The starting design is a 64-residue minibinder that lays two helices against a largely helical face of its target, a ribosome hibernation-promoting factor of the HPF/YfiA family from Betaproteobacteria.

Target: MMQLDIQTNGFSITEGIRHYTTQRMQFALDRNDGQIIHARVSLADINGPRGGIDKRCQINLALVGQNNIVIEDTEADLYVAIDRASGRCERTLVRRLERLRQHSHDSATIKLADEE

Starting binder: QDEDEDDDEIYEEYKRAMKEALAKFIKAKAQNGGSSSSEEEVDEKFVEALKKLEEKFRRKRRRQ

Predicted structure:
Amino acid sequence: MMQLDIQTNGFSITEGIRHYTTQRMQFALDRNDGQIIHARVSLADINGPRGGIDKRCQINLALVGQNNIVIEDTEADLYVAIDRASGRCERTLVRRLERLRQHSHDSATIKLADEE
Amino acid sequence: QDEDEDDDEIYEEYKRAMKEALAKFIKAKAQNGGSSSSEEEVDEKFVEALKKLEEKFRRKRRRQ
């Protein structure tokens, strides 16, 4: 199981938020969990009682042998912030891993069979 | 190879269903206007829907 830590600032976490965050993050990262040392999700209500577009989700992935991935999204609804941040986090992780594979393959195998 | 392609399809279906469930949940929250009793019922239904989705897609992955 991936190490996932959920922190909240300025409000008490609910079962709905905890469950959704856990489930959404697990599915975003599960296919690549061997590259992840830990994940931290920080949730905040920036404006508090005033409302508006003020729910922040920040995701910090600590990766094996690479710089952390830090994703931040702010929305009017905390669940939406979690969903969008998690999706961006997944896409960023996949892109970094694909880039590493391409560099290794390009270096090791420059295909002389250009024609296919 | 084929296993990865099947898992990708199942994974994308799950994400779509989860987003759909989220959209319904957000709409229900807005309609309730923040009543504490109705809000708790909506949250519980959302959590149950998420749990059912997870179980359903775990079974699909195992069958493959």
């Amino acid at each position: 199981m991936m190490q996932l830590d959920i922190q909240t600032n300025g409000f008490s976490i609910t079962e709905g938020i905890r469950h959704y965050t856990t489930q959404r993050m697990q599915f975003a990262l599960d296919r690549n969990d061997g590259q992840i040392i830990h994940a931290r999700v920080s949730l905040a209500d920036i404006n508090g009682p005033r409302g508006g577009i003020d729910k922040r989700c920040q995701i910090n992935l600590a990766l094996v042998g690479q710089n952390n991935i830090v994703i931040e999204d702010t929305e009017a609804d905390l669940y939406v912030a979690i969903d969008r941040a998690s999706g961006r986090c997944e896409r960023t992780l996949v892109r970094r891993l694909e880039r590493l594979r391409q560099h290794s393959h390009d270096s090791a195998t420059i295909k002389l069979a250009d024609e296919e | 190879q084929d296993e990865d392609e099947d898992d990708d399809e199942i994974y994308e279906e799950y994400k779509r269903a989860m987003k759909e469930a989220l959209a319904k949940f957000i709409k229900a929250k807005a309609q309730n206007g923040g009543s504490s009793s109705s809000e708790e019922e909506v949250d519980e239904k959302f959590v149950e829907a998420l749990k059912k989705l997870e179980e359903k897609f775990r079974r699909k992955r195992r069958r493959q």

The binder's first helix runs from target Arg31 and Phe27, past Tyr20, to Tyr79 and Asp77. Its second rests against target His19, Tyr20 and Gln23. All structures and binding effects here are computed, not measured. Each variant makes substitutions in the template, the best binder so far, and is compared with it.

What's the binding verdict on Tyr11 to Arg?

Prediction: Favorable, with stronger binding. In the first helix, Tyr11 packs on target Phe27 and hydrogen-bonds to its backbone and to Glu90. Arginine keeps both Phe27 contacts and forms salt bridges with target Asp30 and Glu90. Pairing with two acids probably outweighs having the target's positive Arg31 nearby. This variant becomes the template.

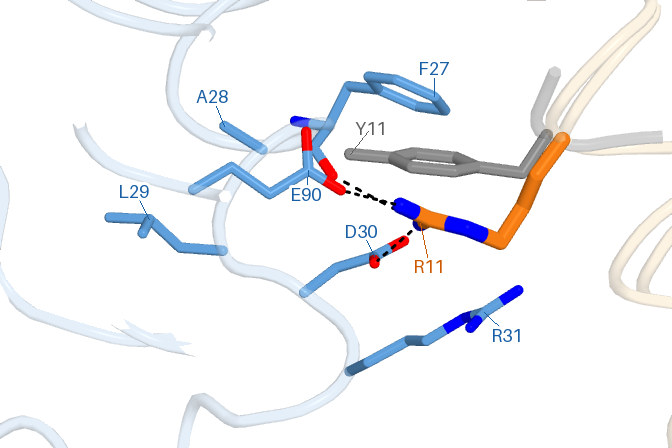
Tyr11 to Arg, with the old side chain gray, the new one orange, and target residues including Phe27, Asp30, Arg31 and Glu90 blue. The close-ups each come from a single predicted structure, whose polar contacts are dashed; a bond that most other predictions lack is treated as absent in the text.

Does Phe46 to Leu, together with Phe57 to Lys, hurt binding?

Prediction: Yes, binding suffers badly. In the second helix, Phe46 touches target Tyr20 and Tyr79, whereas leucine reaches only Tyr79. Phe57 rests on target Phe27, and lysine finds no steady partner. Either loss of aromatic packing could be responsible, and the template stays.

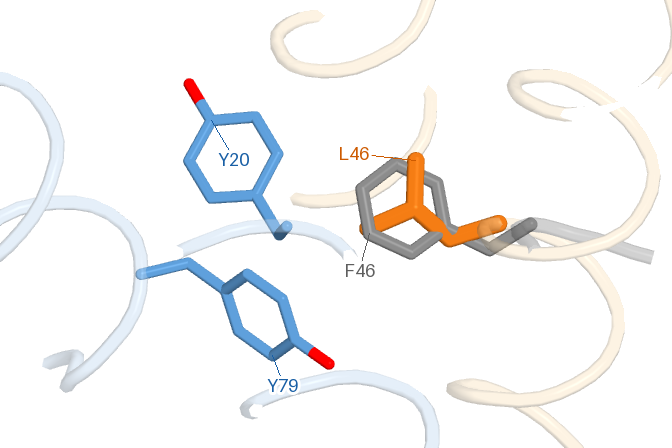
Phe46 to Leu beside target Tyr20 and Tyr79.

Is Asp8 to Trp plus Glu54 to His beneficial, detrimental or neutral?

Prediction: Detrimental. Tryptophan cannot replace Asp8's salt bridge to target Arg31, and the neighboring bridge from binder Asp7 disappears too. Position 54 only grazes the target with either side chain, so the lost charge pairing is the likelier cause.

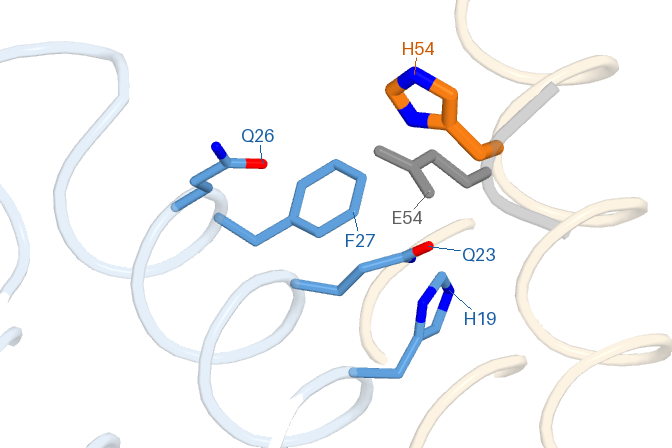
Glu54 to His near target His19, Gln23, Gln26 and Phe27.

Do Phe25 to Tyr, Phe46 to Leu and Leu50 to Ile together hold the target more firmly?

Prediction: No, far less firmly. Position 25 keeps its contact with target Tyr79, but Leu46 again misses Tyr20. Leu50 spans target His19, Tyr20 and Gln23, while isoleucine, branching closer to the backbone, retains only Tyr20. Binder Tyr14 and Met18 also lose Gln23. The center seems to fit less well, though no single substitution can be blamed.

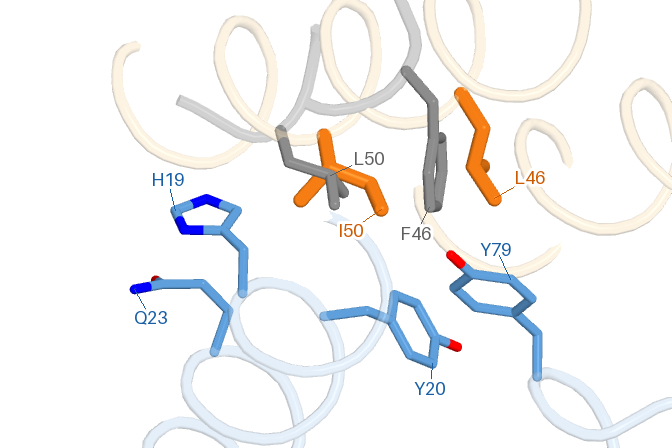
Leu50 to Ile and Phe46 to Leu against target His19, Tyr20, Gln23 and Tyr79.

How does Lys24 to Thr rate: helps, hurts or neutral?

Prediction: Neutral. This first-helix position makes no steady target contact as lysine or threonine, which probably explains the indifference. The template keeps Lys24.

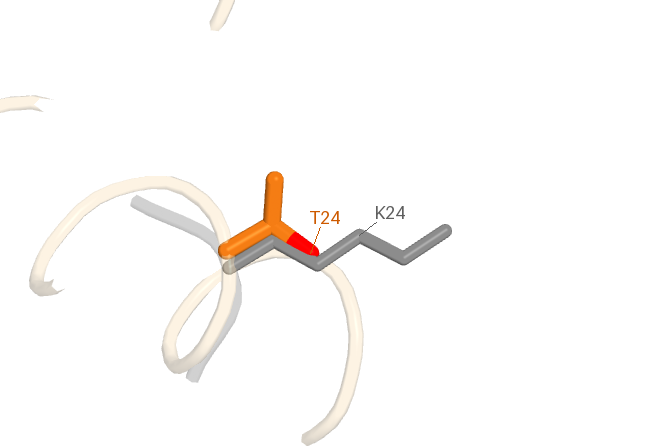
Lys24 to Thr, with no target residue close enough to draw.

Would you expect Asp8 to Leu with Arg11 to Ala to help the binder engage?

Prediction: No, it should greatly hinder engagement. Leu8 touches target Arg31 but cannot pair with its charge. Alanine is too short to do more than brush target Phe27, and Arg11's bridges to Asp30 and Glu90 vanish. Stripping the charges from this end of the helix is the likely cost.

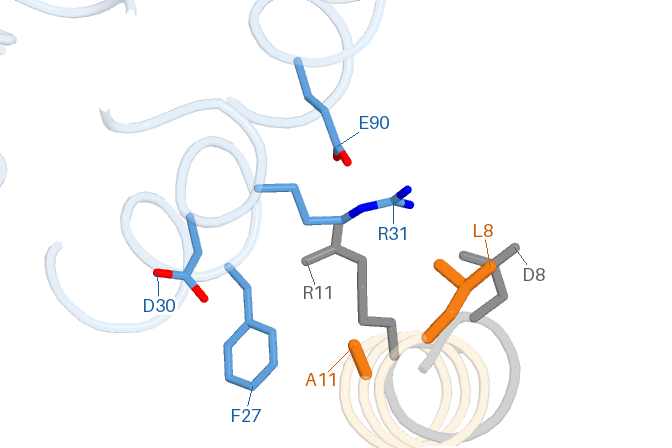
Arg11 to Ala and Asp8 to Leu near target Phe27, Asp30, Arg31 and Glu90.

What's the verdict on combining Arg11 to Ile, Ile26 to Val and Glu54 to Ala?

Prediction: Unfavorable, with much weaker binding. Ile11 packs on target Arg31 but gives up Phe27 and both salt bridges. Val26 still touches target Asp77, and position 54 remains marginal. That makes position 11 the main suspect.

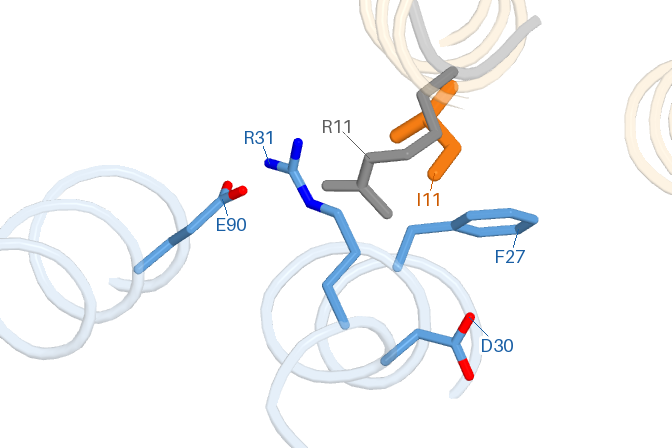
Arg11 to Ile among target Phe27, Asp30, Arg31 and Glu90.

Does Tyr14 to Phe hurt binding?

Prediction: Yes, binding weakens. This removes just a hydroxyl from the first helix. The ring stays on target Phe27, but its hydrogen bond and packing with Gln23 go, as does binder Arg11's bridge to target Glu90. The hydroxyl may help position the helix, so the template keeps it.

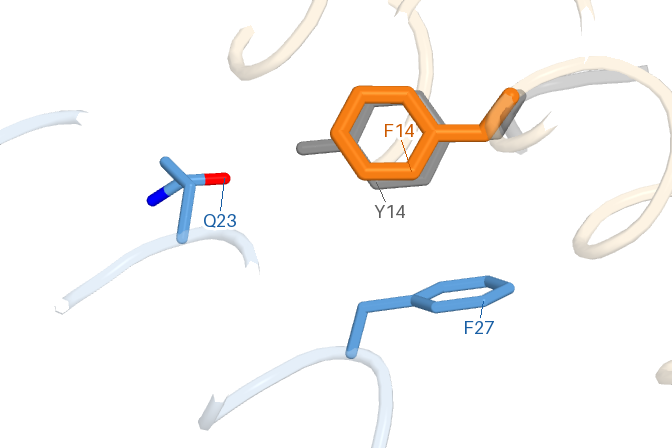
Tyr14 to Phe beside target Gln23 and Phe27.

Which label fits Asp43 to Glu plus Val47 to Ile: beneficial, detrimental or neutral?

Prediction: Beneficial. Both second-helix side chains grow by one carbon. Asp43 has no steady contact, but glutamate hydrogen-bonds to target Thr14 and the backbone of Gly16. Val47 touches only target Glu15, while isoleucine adds Gly16 and His19. Glycine leaves room for a close approach, so extra reach plausibly pays here. The pair shares the credit and enters the template.

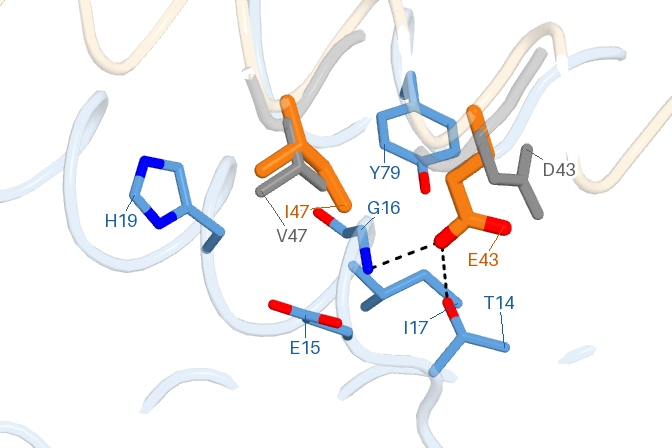
Val47 to Ile and Asp43 to Glu near target Thr14, Glu15, Gly16 and His19.

Do Ala23 to Leu, Asn32 to Ala and Arg63 to Leu together give a firmer hold?

Prediction: Yes, a firmer one. None of these binder positions steadily touches the target before or after, so the contacts do not explain the gain. An effect on the binder's own helices is possible, but that is a guess. All three are carried forward.

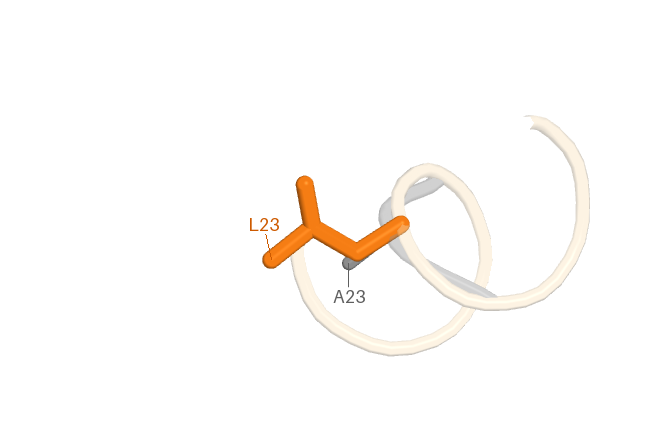
Binder Ala23 to Leu, with no target residue near enough to show.

On this updated template, does Tyr14 to Phe help, hurt or make no difference?

Prediction: It hurts. Phenylalanine again keeps target Phe27 and loses the hydrogen bond to Gln23, and binder Met18 slips off Gln23 too. The same result on two templates strengthens the case for the hydroxyl.

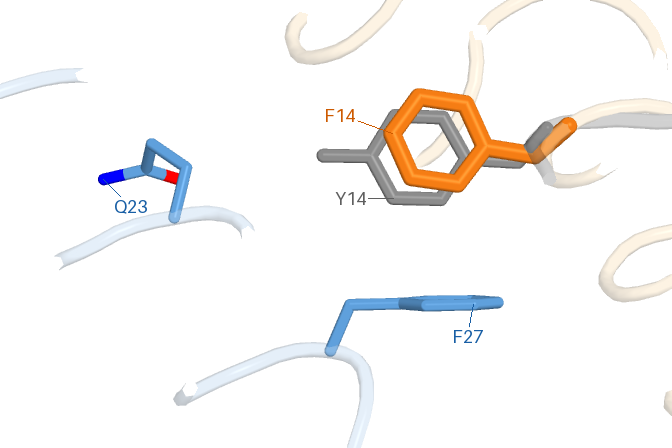
Tyr14 to Phe on the updated template, with target Gln23 and Phe27.

Should Arg11 to Met with Arg61 to Asn improve engagement?

Prediction: No, it should hinder it severely. Methionine is long enough to pack on target Phe27 but has no charge for Asp30 or Glu90. Arg61, late in the second helix, also bridges to target Asp30, and asparagine makes no steady contact. Asp30 thus loses both partners, probably a large part of the damage.

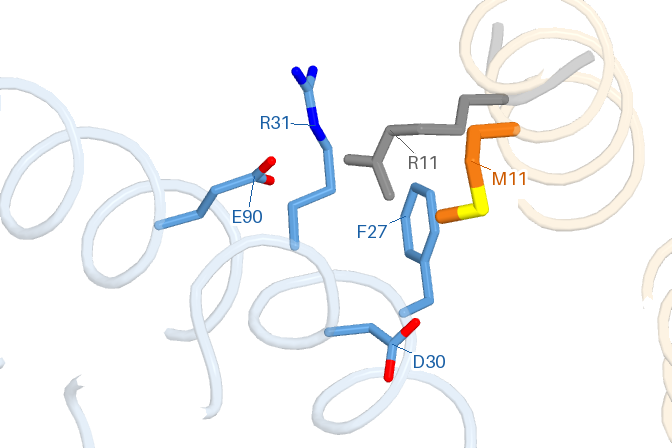
Arg11 to Met near target Phe27, Asp30, Arg31 and Glu90.

What's the binding verdict on Glu54 to Tyr plus Phe57 to Ala?

Prediction: Unfavorable, with weaker binding. Glu54 packs on target Gln23 in this template, while tyrosine only skims it. Ala57 leaves target Phe27 without one of its aromatic neighbors. Both variants lacking Phe57 fare worse, although neither changes it alone.

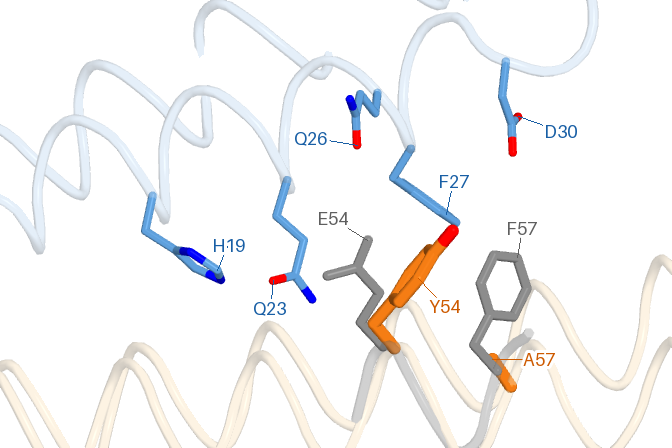
Glu54 to Tyr and Phe57 to Ala near target His19, Gln23, Gln26 and Phe27.

Do Ile26 to Leu, Val42 to Ala and Glu54 to Leu together hurt binding?

Prediction: No, the set is essentially neutral. Leu26 settles on target Val80, which isoleucine hardly reaches, and position 42 stays off the interface. Leu54 packs on target Gln23 as glutamate does, suggesting that charge is dispensable there. Some contacts fade elsewhere, and the template is unchanged.

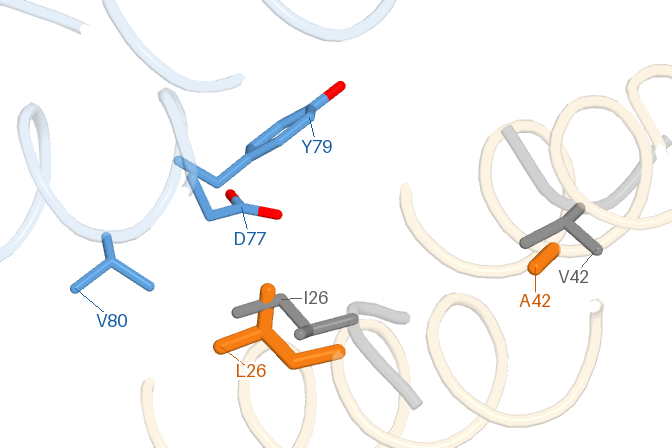
Ile26 to Leu and Val42 to Ala, with target Asp77, Tyr79 and Val80.

Is Arg11 to Leu beneficial, detrimental or neutral?

Prediction: Strongly detrimental. Leucine still packs on target Phe27 and Arg31, but loses the backbone hydrogen bond and the bridges to Asp30 and Glu90. With no accompanying substitution, this is the clearest evidence that nonpolar packing cannot stand in for arginine's charged tip.

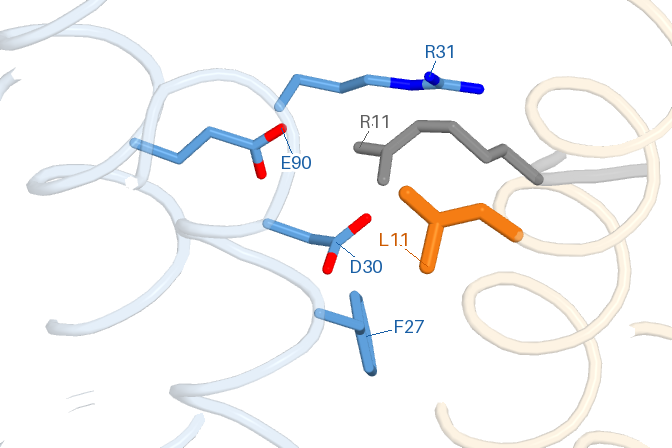
Arg11 to Leu among target Phe27, Asp30, Arg31 and Glu90.

Does Lys29 to Gln leave the target more firmly bound?

Prediction: No, about as firmly. Lys29, toward the end of the first helix, forms a salt bridge with target Asp77, and glutamine makes no steady contact. This bridge to a loop at the interface's edge appears to add little, perhaps because water competes for it. The template keeps lysine.

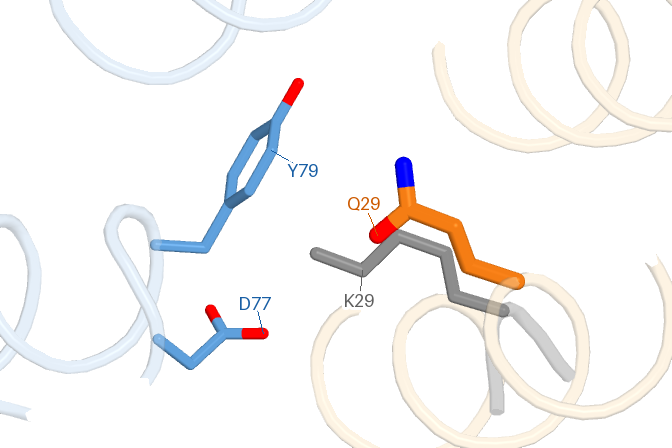
Lys29 to Gln near target Asp77 and Tyr79.

How does Phe25 to Trp with Lys29 to Asn rate: helps, hurts or neutral?

Prediction: It hurts. Tryptophan keeps Phe25's contact with target Tyr79 and adds a hydrogen bond to Asp77, while Asn29 drops the Asp77 salt bridge. Farther away, binder Tyr14 and Met18 lose their grip on target Gln23, and Leu22 leaves Tyr20. Since the bridge was expendable with glutamine, the bulkier ring may be unsettling the center, though asparagine could contribute.

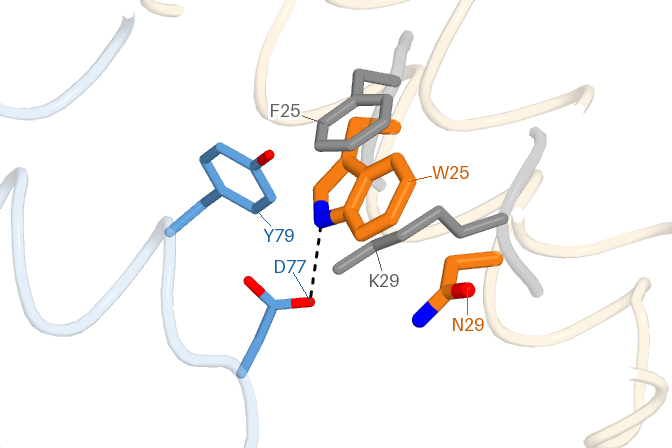
Phe25 to Trp and Lys29 to Asn beside target Asp77 and Tyr79.

The best design overall carries Tyr11 to Arg, Ala23 to Leu, Asn32 to Ala, Asp43 to Glu, Val47 to Ile and Arg63 to Leu. It is predicted to bind far better than the start, with a confidently modelled interface.

Final binder: QDEDEDDDEIREEYKRAMKEALLKFIKAKAQAGGSSSSEEEVEEKFIEALKKLEEKFRRKRRLQ

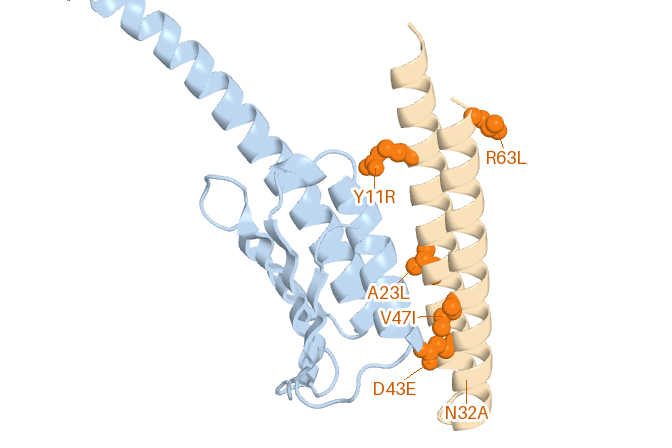
The final complex, with the target pale blue, the binder pale orange and side chains that differ from the start as orange spheres.

For this target, the predictions favor arginine at binder position 11, where it lies on target Phe27 and pairs with Asp30 and Glu90. Tyrosine does less well there, and every variant with a nonpolar replacement does far worse. They also favor tyrosine over phenylalanine at 14, with its hydroxyl reaching target Gln23.

The evidence elsewhere comes from combined substitutions. It supports acidic Asp8 facing target Arg31, basic Arg61 facing Asp30, and the longer Glu43 and Ile47 near target Gly16. In the center, it favors aromatic Phe46 against target Tyr20 and Tyr79, Leu50 across His19, Tyr20 and Gln23, and Phe57 against Phe27. Binder Met18 and Leu22 also pack there but are untested.

Binder positions 24 and 29 appear tolerant, as may be 26, 42 and 54. The changes to avoid, on these predictions, are neutralizing the charges around target Asp30 and Arg31, shrinking the binder's aromatic side chains, and adding edge contacts at the expense of those with target Tyr20 and Gln23.